Engineer: The target is probable glutathione peroxidase 5 from Brassicales, or possibly one domain of it: MGASSSSSVSEKSIHQFTVKDSSGKEVDLSVYQGKVLLVVNVASKCGFTESNYTQLTELYRKYKDQGFVVLAFPCNQFLSQEPGTSEEAHQFACTRFKAEYPVFQKVRVNGQNAAPVYKFLKSKKPSFLGSRIKWNFTKFLVGKDGQVIDRYGTTVSPLSIQKDIEKALAQEL

The starting design is a 63-residue minibinder: MTEEEIIEALEEELGDIIKHIPNKKELEAYIEELEEELEDDEDSEELKAMIKFLKIVLKKREQ

Here is the predicted structure of the unmutated complex.
Amino acid sequence: MGASSSSSVSEKSIHQFTVKDSSGKEVDLSVYQGKVLLVVNVASKCGFTESNYTQLTELYRKYKDQGFVVLAFPCNQFLSQEPGTSEEAHQFACTRFKAEYPVFQKVRVNGQNAAPVYKFLKSKKPSFLGSRIKWNFTKFLVGKDGQVIDRYGTTVSPLSIQKDIEKALAQEL
Amino acid sequence: MTEEEIIEALEEELGDIIKHIPNKKELEAYIEELEEELEDDEDSEELKAMIKFLKIVLKKREQ
């Protein structure tokens, strides 16, 4: 009965996408070729905010010199827990949690107007029932070649992903 | 998948998250947001199942 699945995504690498930073300036994700990425939809008013941001910052500091980057995308789709502007979300992450990694423009992650990069991520690593992002702080691990390695739900702590990050960092292009 | 299997899978994935939504009104607001999204994507079986699951959770909190 589901002959018509959600969109077919032909892109093979996250590096083929352009996003906007918190000020609205375009960022071509091809700048991250050769880097291992943890892509996370974030929110400032979630019960998981403090633990996730703290651990994301810790992971970034530990692995950044080995080519690891966190790419954070603020998203207001889960109980309106990211109500401010993209700039306010960036400032919150930087001042409260010392997020030295990129915090991009607010995006939608579900629905017809989901950011193209999220349509790509979801198509490559769907969840059990479908591809929908279920809550704040869903994580996607992306390898050096821009292919999606895995997806982790909200309750999977960033530090628990450490072994997968190390494995991805050890892979050659 | 049966409805029961879908509900069990959603409970496994979302159960801990839902425990962190302490306010009934917040849960109702989220369900309304999903229902609005469904109006734009009437064919989303995943979204329909999510809404049904959350309504079950809401009903249990009223007991």

Where does it sit?

Analyst: Its three helices meet a site made mostly of target loops, with hydrophobic F48, L79, F128, L129 and W135 alongside positively charged R132 and K134. All structures and binding outcomes here are computed predictions, not measurements. Each variant is made from and compared with the reference, the best design so far.

Engineer: What comes of A9E in helix 1, with Y30F and E37R in helix 2?

Analyst: The variant ranks far worse, with no reliable placement on the target. In the reference, A9 touches target F128, Y30 meets target F78, L79 and W135, and E37 forms a salt bridge with target R132. Arginine facing arginine could repel, but no edit is isolated.

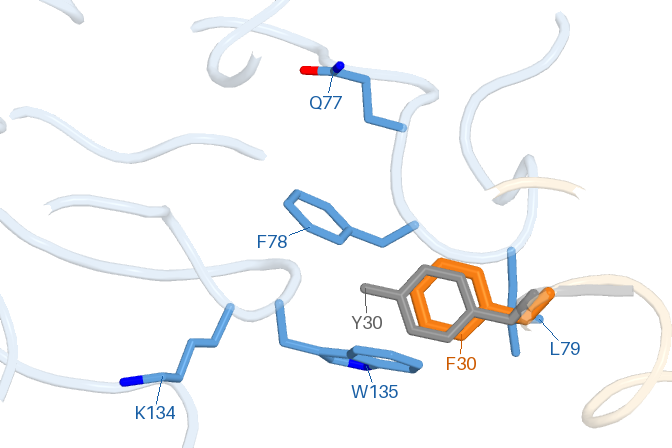
Y30F near target F78, L79 and W135, with the old side chain gray, the new one orange and target residues blue. Throughout, dashed lines are the polar contacts of just the one model drawn; the discussion ignores those that don't recur across predictions.

Engineer: And D40S in helix 2, with E46W and A49V in helix 3?

Analyst: That ranks worse, and its pose is uncertain. D40 and A49 only graze the target, whereas E46 pairs with target K134 and hydrogen bonds to the backbone of S131 and R132. Tryptophan cannot reproduce those carboxylate interactions, a plausible cause.

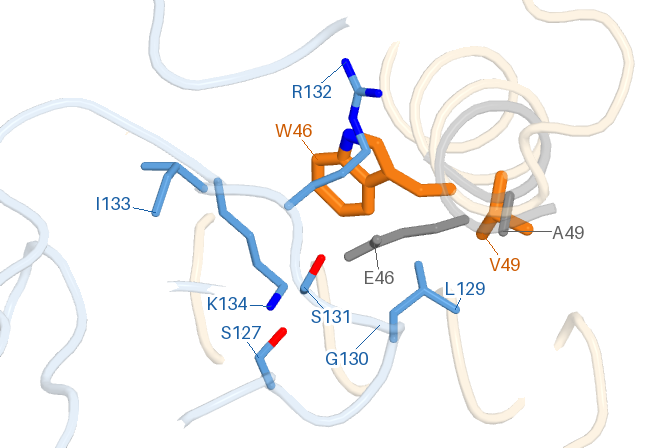
E46W and A49V beside target L129, S131, R132 and K134.

Engineer: What about A9I alone?

Analyst: It is a better predicted binder and becomes the reference. Alanine reaches only target F128, while isoleucine lies against both F128 and L129, probably burying more of that hydrophobic pair. Elsewhere, new hydrogen bonds join Y30 to the target's K134 backbone and E46 to target S127, though I17 loses target F48 and Y30 loses target F78.

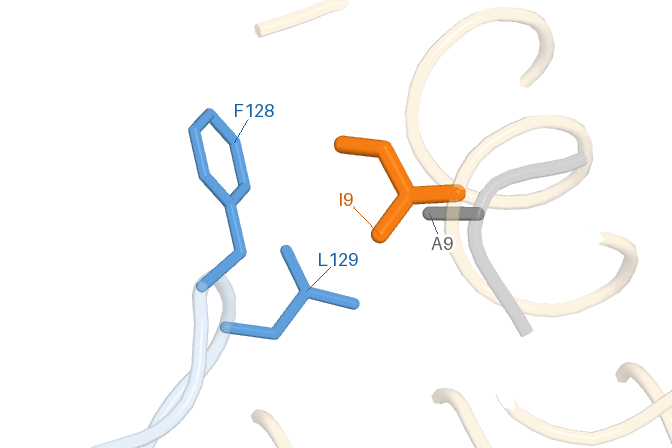
A9I beside target F128 and L129.

Engineer: How does H20Y, in helix 1, fare?

Analyst: It ranks far worse. Histidine rests against target F48, but tyrosine finds no lasting contact, and both newly gained hydrogen bonds disappear. The larger ring may not fit beside F48, however attractive an aromatic pair sounds.

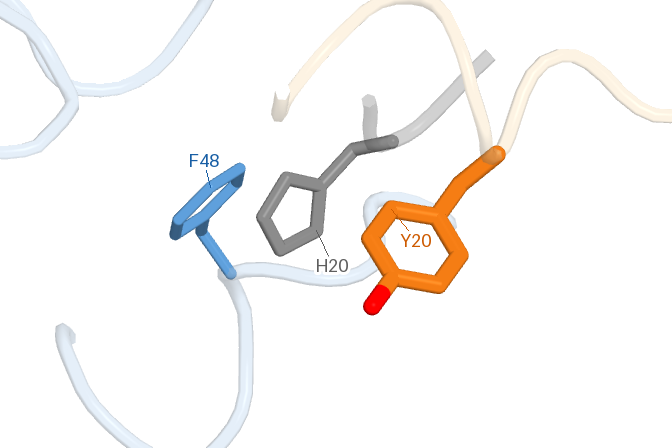
H20Y beside target F48.

Engineer: And I7F, in the same helix?

Analyst: The ranking is about the same, so I7 stays. Neither side chain keeps contact with the target, so the added hydrophobic surface presumably has nothing there to cover.

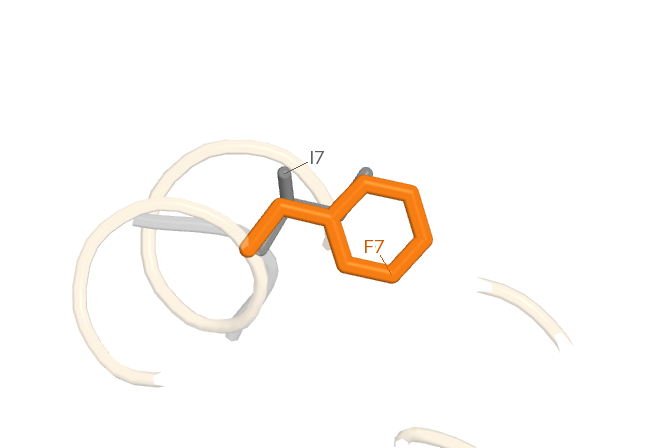
I7F, with no target residue near enough to draw.

Engineer: What does M50I do in helix 3?

Analyst: It ranks about level and is not kept. Methionine touches target R132 and K134, isoleucine only K134, while I17 regains target F48. The two hydrogen bonds that came with A9I vanish here too, which suggests that neither is essential.

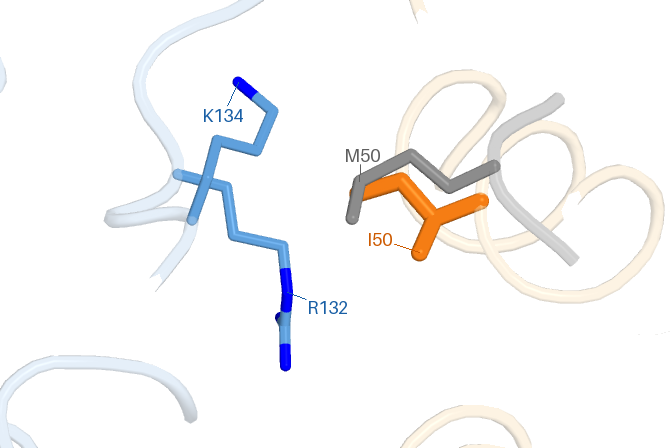
M50I beside target R132 and K134.

Engineer: Suppose each helix takes an edit: E13L, A29W and M50Y.

Analyst: The result is a far poorer predicted binder. E13L removes a salt bridge to target K134, and W29 makes no stable contact where alanine brushed target L79. Y50 keeps touching target K134 and adds a hydrogen bond to its backbone. The lost charge pair may outweigh that, though the effects cannot be separated.

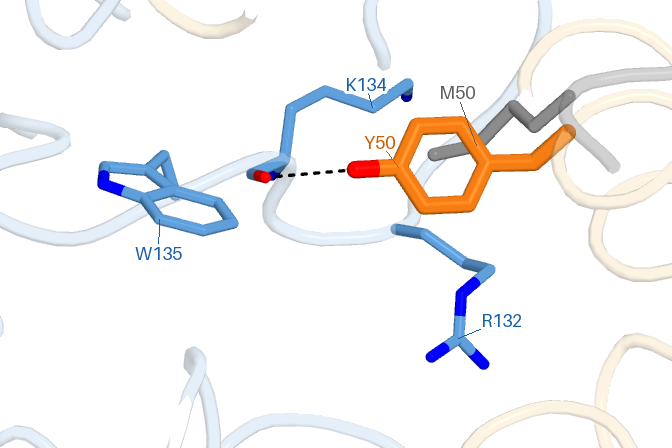
M50Y beside target R132, K134 and W135.

Engineer: How about I9L, with E46M and L47Y in helix 3?

Analyst: Together they rank far worse, leaving no dependable pose. Methionine lacks the charge E46 offers target K134. The other edits reshape side chains that met target F128 and L129, at position 9, and target R132, at position 47, so any could contribute.

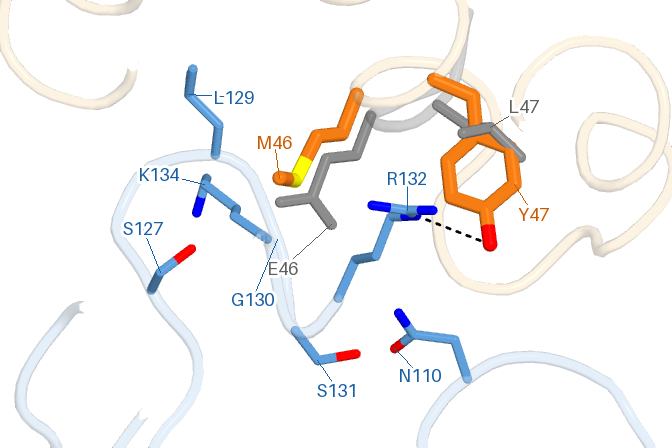
E46M and L47Y near target S127, S131, R132 and K134.

Engineer: What happens with L10F and L14K in helix 1, plus Y30R?

Analyst: The variant ranks worse, and the binder shifts. Position 10 moves from target L129 to K134, position 14 leaves target K134 for a salt bridge with D150, and position 30 trades target L79 for F78. Meanwhile M1, I6 and H20 lose target F128, L129 and F48, respectively. The new contacts apparently do not repay the lost hydrophobic packing.

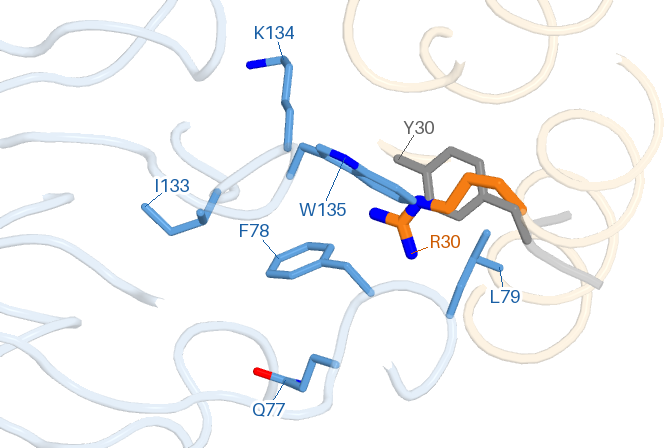
Y30R near target F78, L79 and W135.

Engineer: And M1D at the N terminus, I17V in helix 1 and E46I?

Analyst: This is a far poorer predicted binder that cannot be placed with confidence. M1D puts a charge where methionine met target F128, I17V shortens a side chain touching target W135 and T154, and E46I removes the carboxylate. Each is a plausible cost.

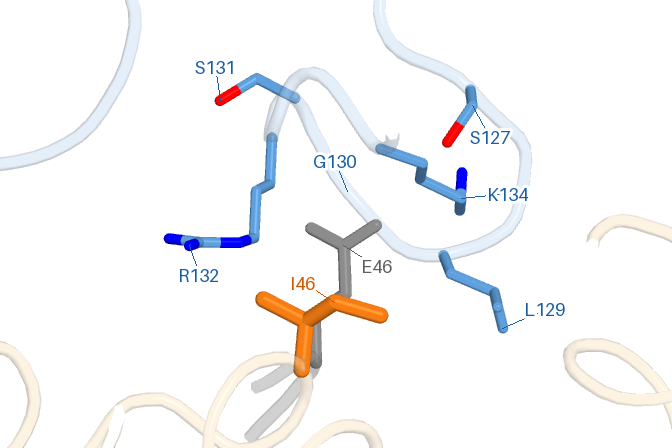
E46I beside target S127, S131, R132 and K134.

Engineer: What about Y30E, D40L and E46D?

Analyst: They rank far worse, again without a trustworthy pose. Aspartate keeps the charge of E46 but is one carbon shorter, and may not reach the same partners. However, Y30E also puts an acid where a ring met target L79 and W135, and D40L alters a marginal contact with target Q112, so length alone cannot be blamed.

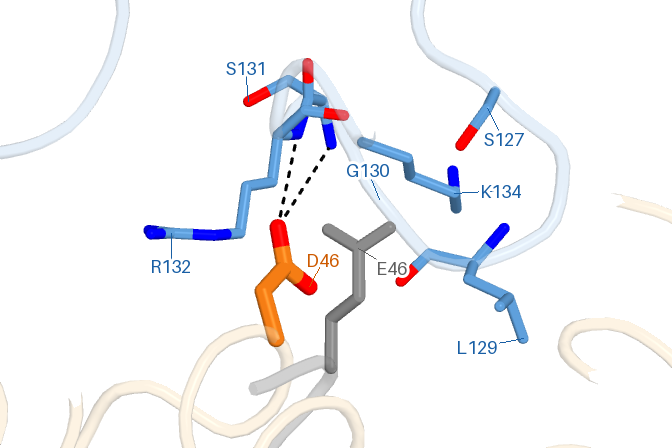
E46D beside target S127, S131, R132 and K134.

Engineer: How do H20F, Y30F and E46Y compare?

Analyst: That combination ranks far worse, and its placement is unresolved. H20F puts a larger ring at the position facing target F48, as H20Y did, while E46Y gives up the charge that pairs with target K134. Y30F removes a hydrogen-bonding hydroxyl, but its share is unknown.

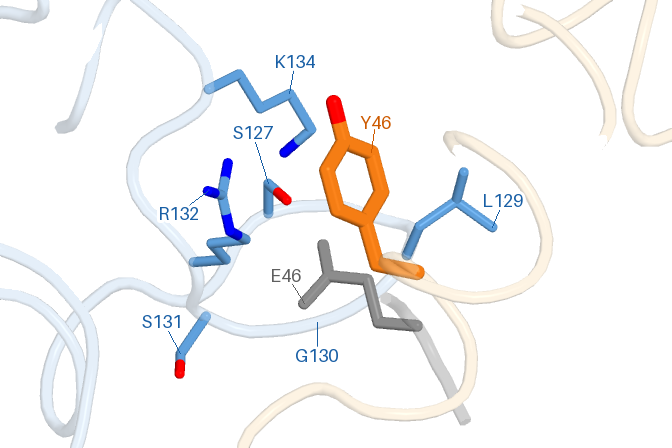
E46Y beside target S127, S131, R132 and K134.

Engineer: And I9A with Y30F and M50I?

Analyst: It is a poorer predicted binder. A9 loses target L129, and I50 loses target R132. F30 still meets target L79 and W135, without the hydrogen bond to the K134 backbone. Since A9I helped alone and M50I was neutral, undoing A9I is a likely contributor.

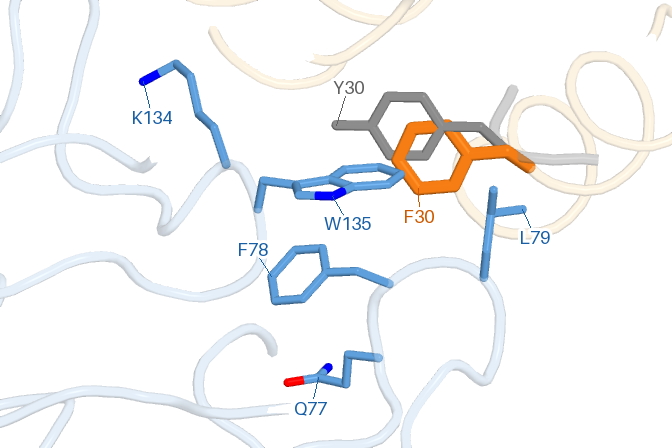
Y30F near target L79, K134 and W135.

Engineer: What follows from L10D and E13L in helix 1, with E33K in helix 2?

Analyst: The variant ranks far worse, and no convincing pose emerges. In the reference, L10 covers target L129, E13 pairs with target K134, and E33 hydrogen bonds to the target's L79 backbone. Burying an acid, removing a salt bridge and reversing a charge could each disrupt that arrangement.

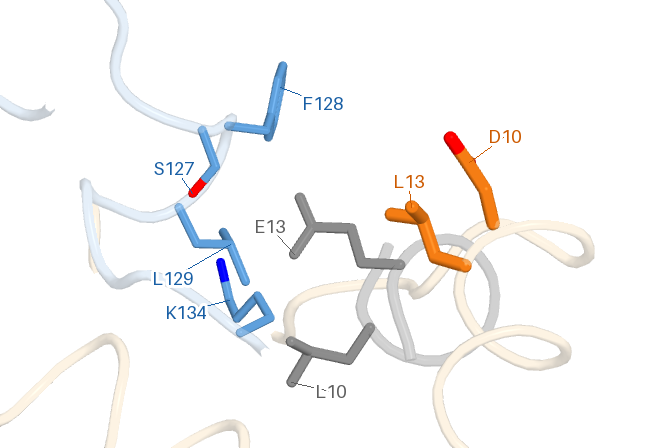
E13L and L10D, laid onto the reference's pose, near target F128, L129 and K134.

Engineer: What about L47F by itself?

Analyst: It makes a far poorer predicted binder. Both side chains lie against target R132, but distant contacts rearrange: H20 loses target F48, for example, while I17 gains it. The bulkier ring may nudge the helices, though the contacts do not explain so large a drop.

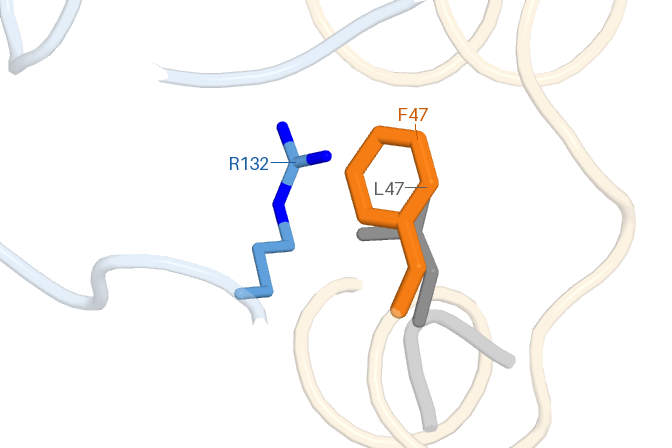
L47F beside target R132.

Engineer: And L14M, H20S and Y30F?

Analyst: This variant ranks better, and all three edits enter the reference. Each keeps its packing partners on the target: K134 for M14, F48 for S20, and L79 and W135 for F30. The hydrogen bonds to target S127 and the K134 backbone go, while E13 gains packing against target K134. The tyrosine hydroxyl therefore looks dispensable. Flexible methionine or small serine may fit more easily, but neither can be credited alone.

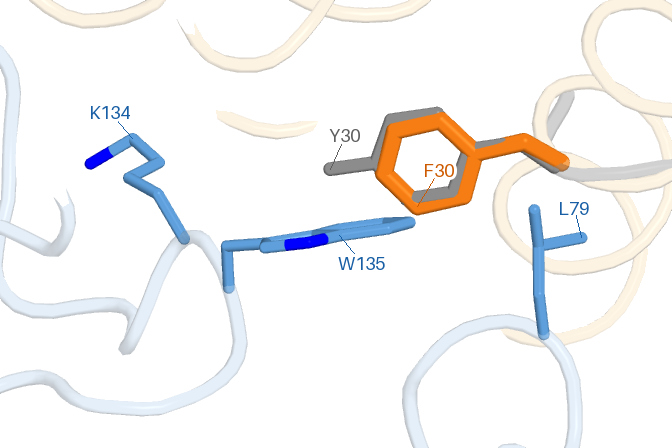
Y30F beside target L79, K134 and W135.

Engineer: How does I21L do, in the loop after helix 1?

Analyst: Its rank is essentially unchanged, so the reference stays. Both isomers touch target L79 and W135, which seem to accept either hydrophobic shape.

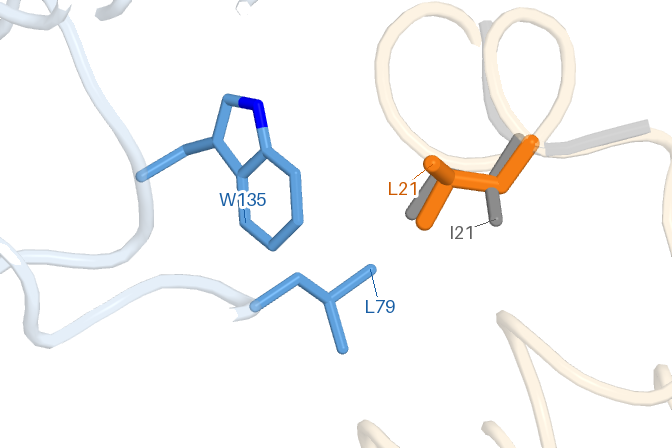
I21L beside target L79 and W135.

Engineer: And E26I in helix 2?

Analyst: It ranks worse. Isoleucine settles against target L79, which glutamate only skims, and E46 regains its hydrogen bond to target S127. These gains do not explain the result, and they show that added contact need not improve a prediction.

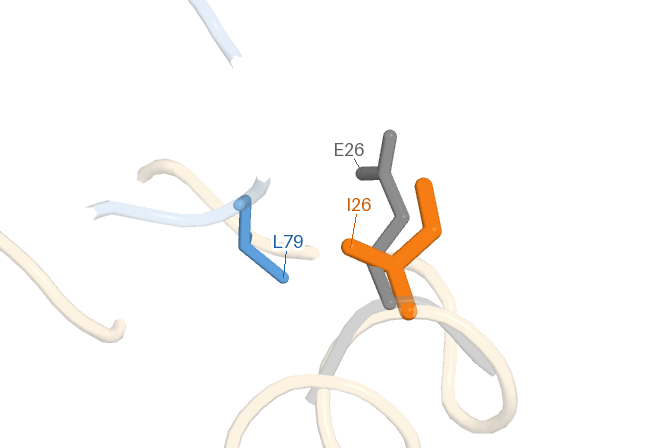
E26I beside target L79.

Engineer: What about D16G in helix 1, I21L, and E36N in helix 2?

Analyst: That is a better predicted binder and becomes the reference. Position 16 still only grazes target F48 and T155, position 21 keeps target L79 and W135, and position 36 still has no persistent partner. Packing against target K134 passes from E13 to I17, and E46 recovers target S127. I21L alone was neutral, which points to the other edits or the combination, but the mechanism is unclear.

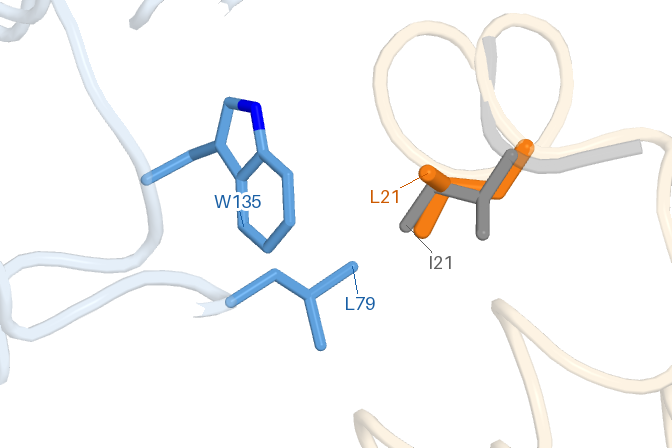
I21L against target L79 and W135.

Engineer: Which design is best overall?

Analyst: That one, which ranks far better than the start and has a confidently predicted interface. It carries A9I, L14M, D16G, H20S, I21L, Y30F and E36N: MTEEEIIEILEEEMGGIIKSLPNKKELEAFIEELENELEDDEDSEELKAMIKFLKIVLKKREQ

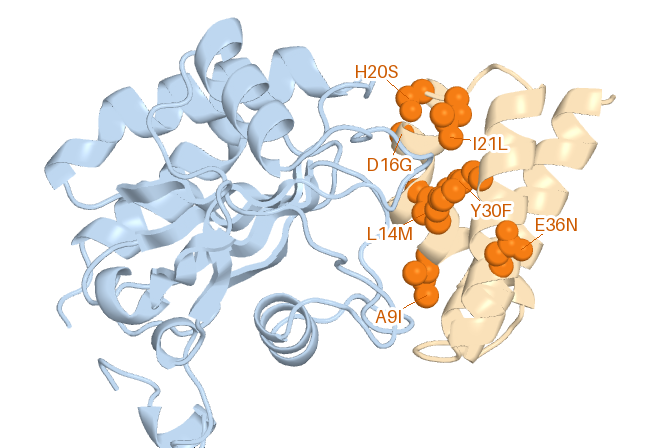
The whole final complex, with the target pale blue, the binder pale orange and side chains that differ from the start as orange spheres.

Engineer: So what does this target want from a binder?

Analyst: The predictions favor hydrophobic cover for two patches. Binder M1, I6, I9 and L10 cover target F128 and L129, with isoleucine over alanine at position 9 the one isolated gain. Binder I17, L21 and F30 cover the patch formed by target L79 and W135, where position 21 takes leucine or isoleucine and the ring at position 30 needs no hydroxyl.

They also favor acids facing the target's positive charges: binder E13 and E46 at K134, E37 at R132, D40 at R108 and E42 at K122. Binder M14, L47 and M50 add nonpolar packing against target R132 or K134. E46, which also hydrogen bonds to the target's loop backbone, looks especially worth keeping. Every variant replacing it ranks worse and lacks a reliable pose, although all carry other edits too.

The clearest things to avoid are tyrosine at binder position 20, where histidine or serine is accommodated, phenylalanine at 47 and isoleucine at 26, since each lowers predicted binding alone. With less certainty, the predictions also disfavor putting charges on the hydrophobic contact positions, or reversing those of binder E33 and E37.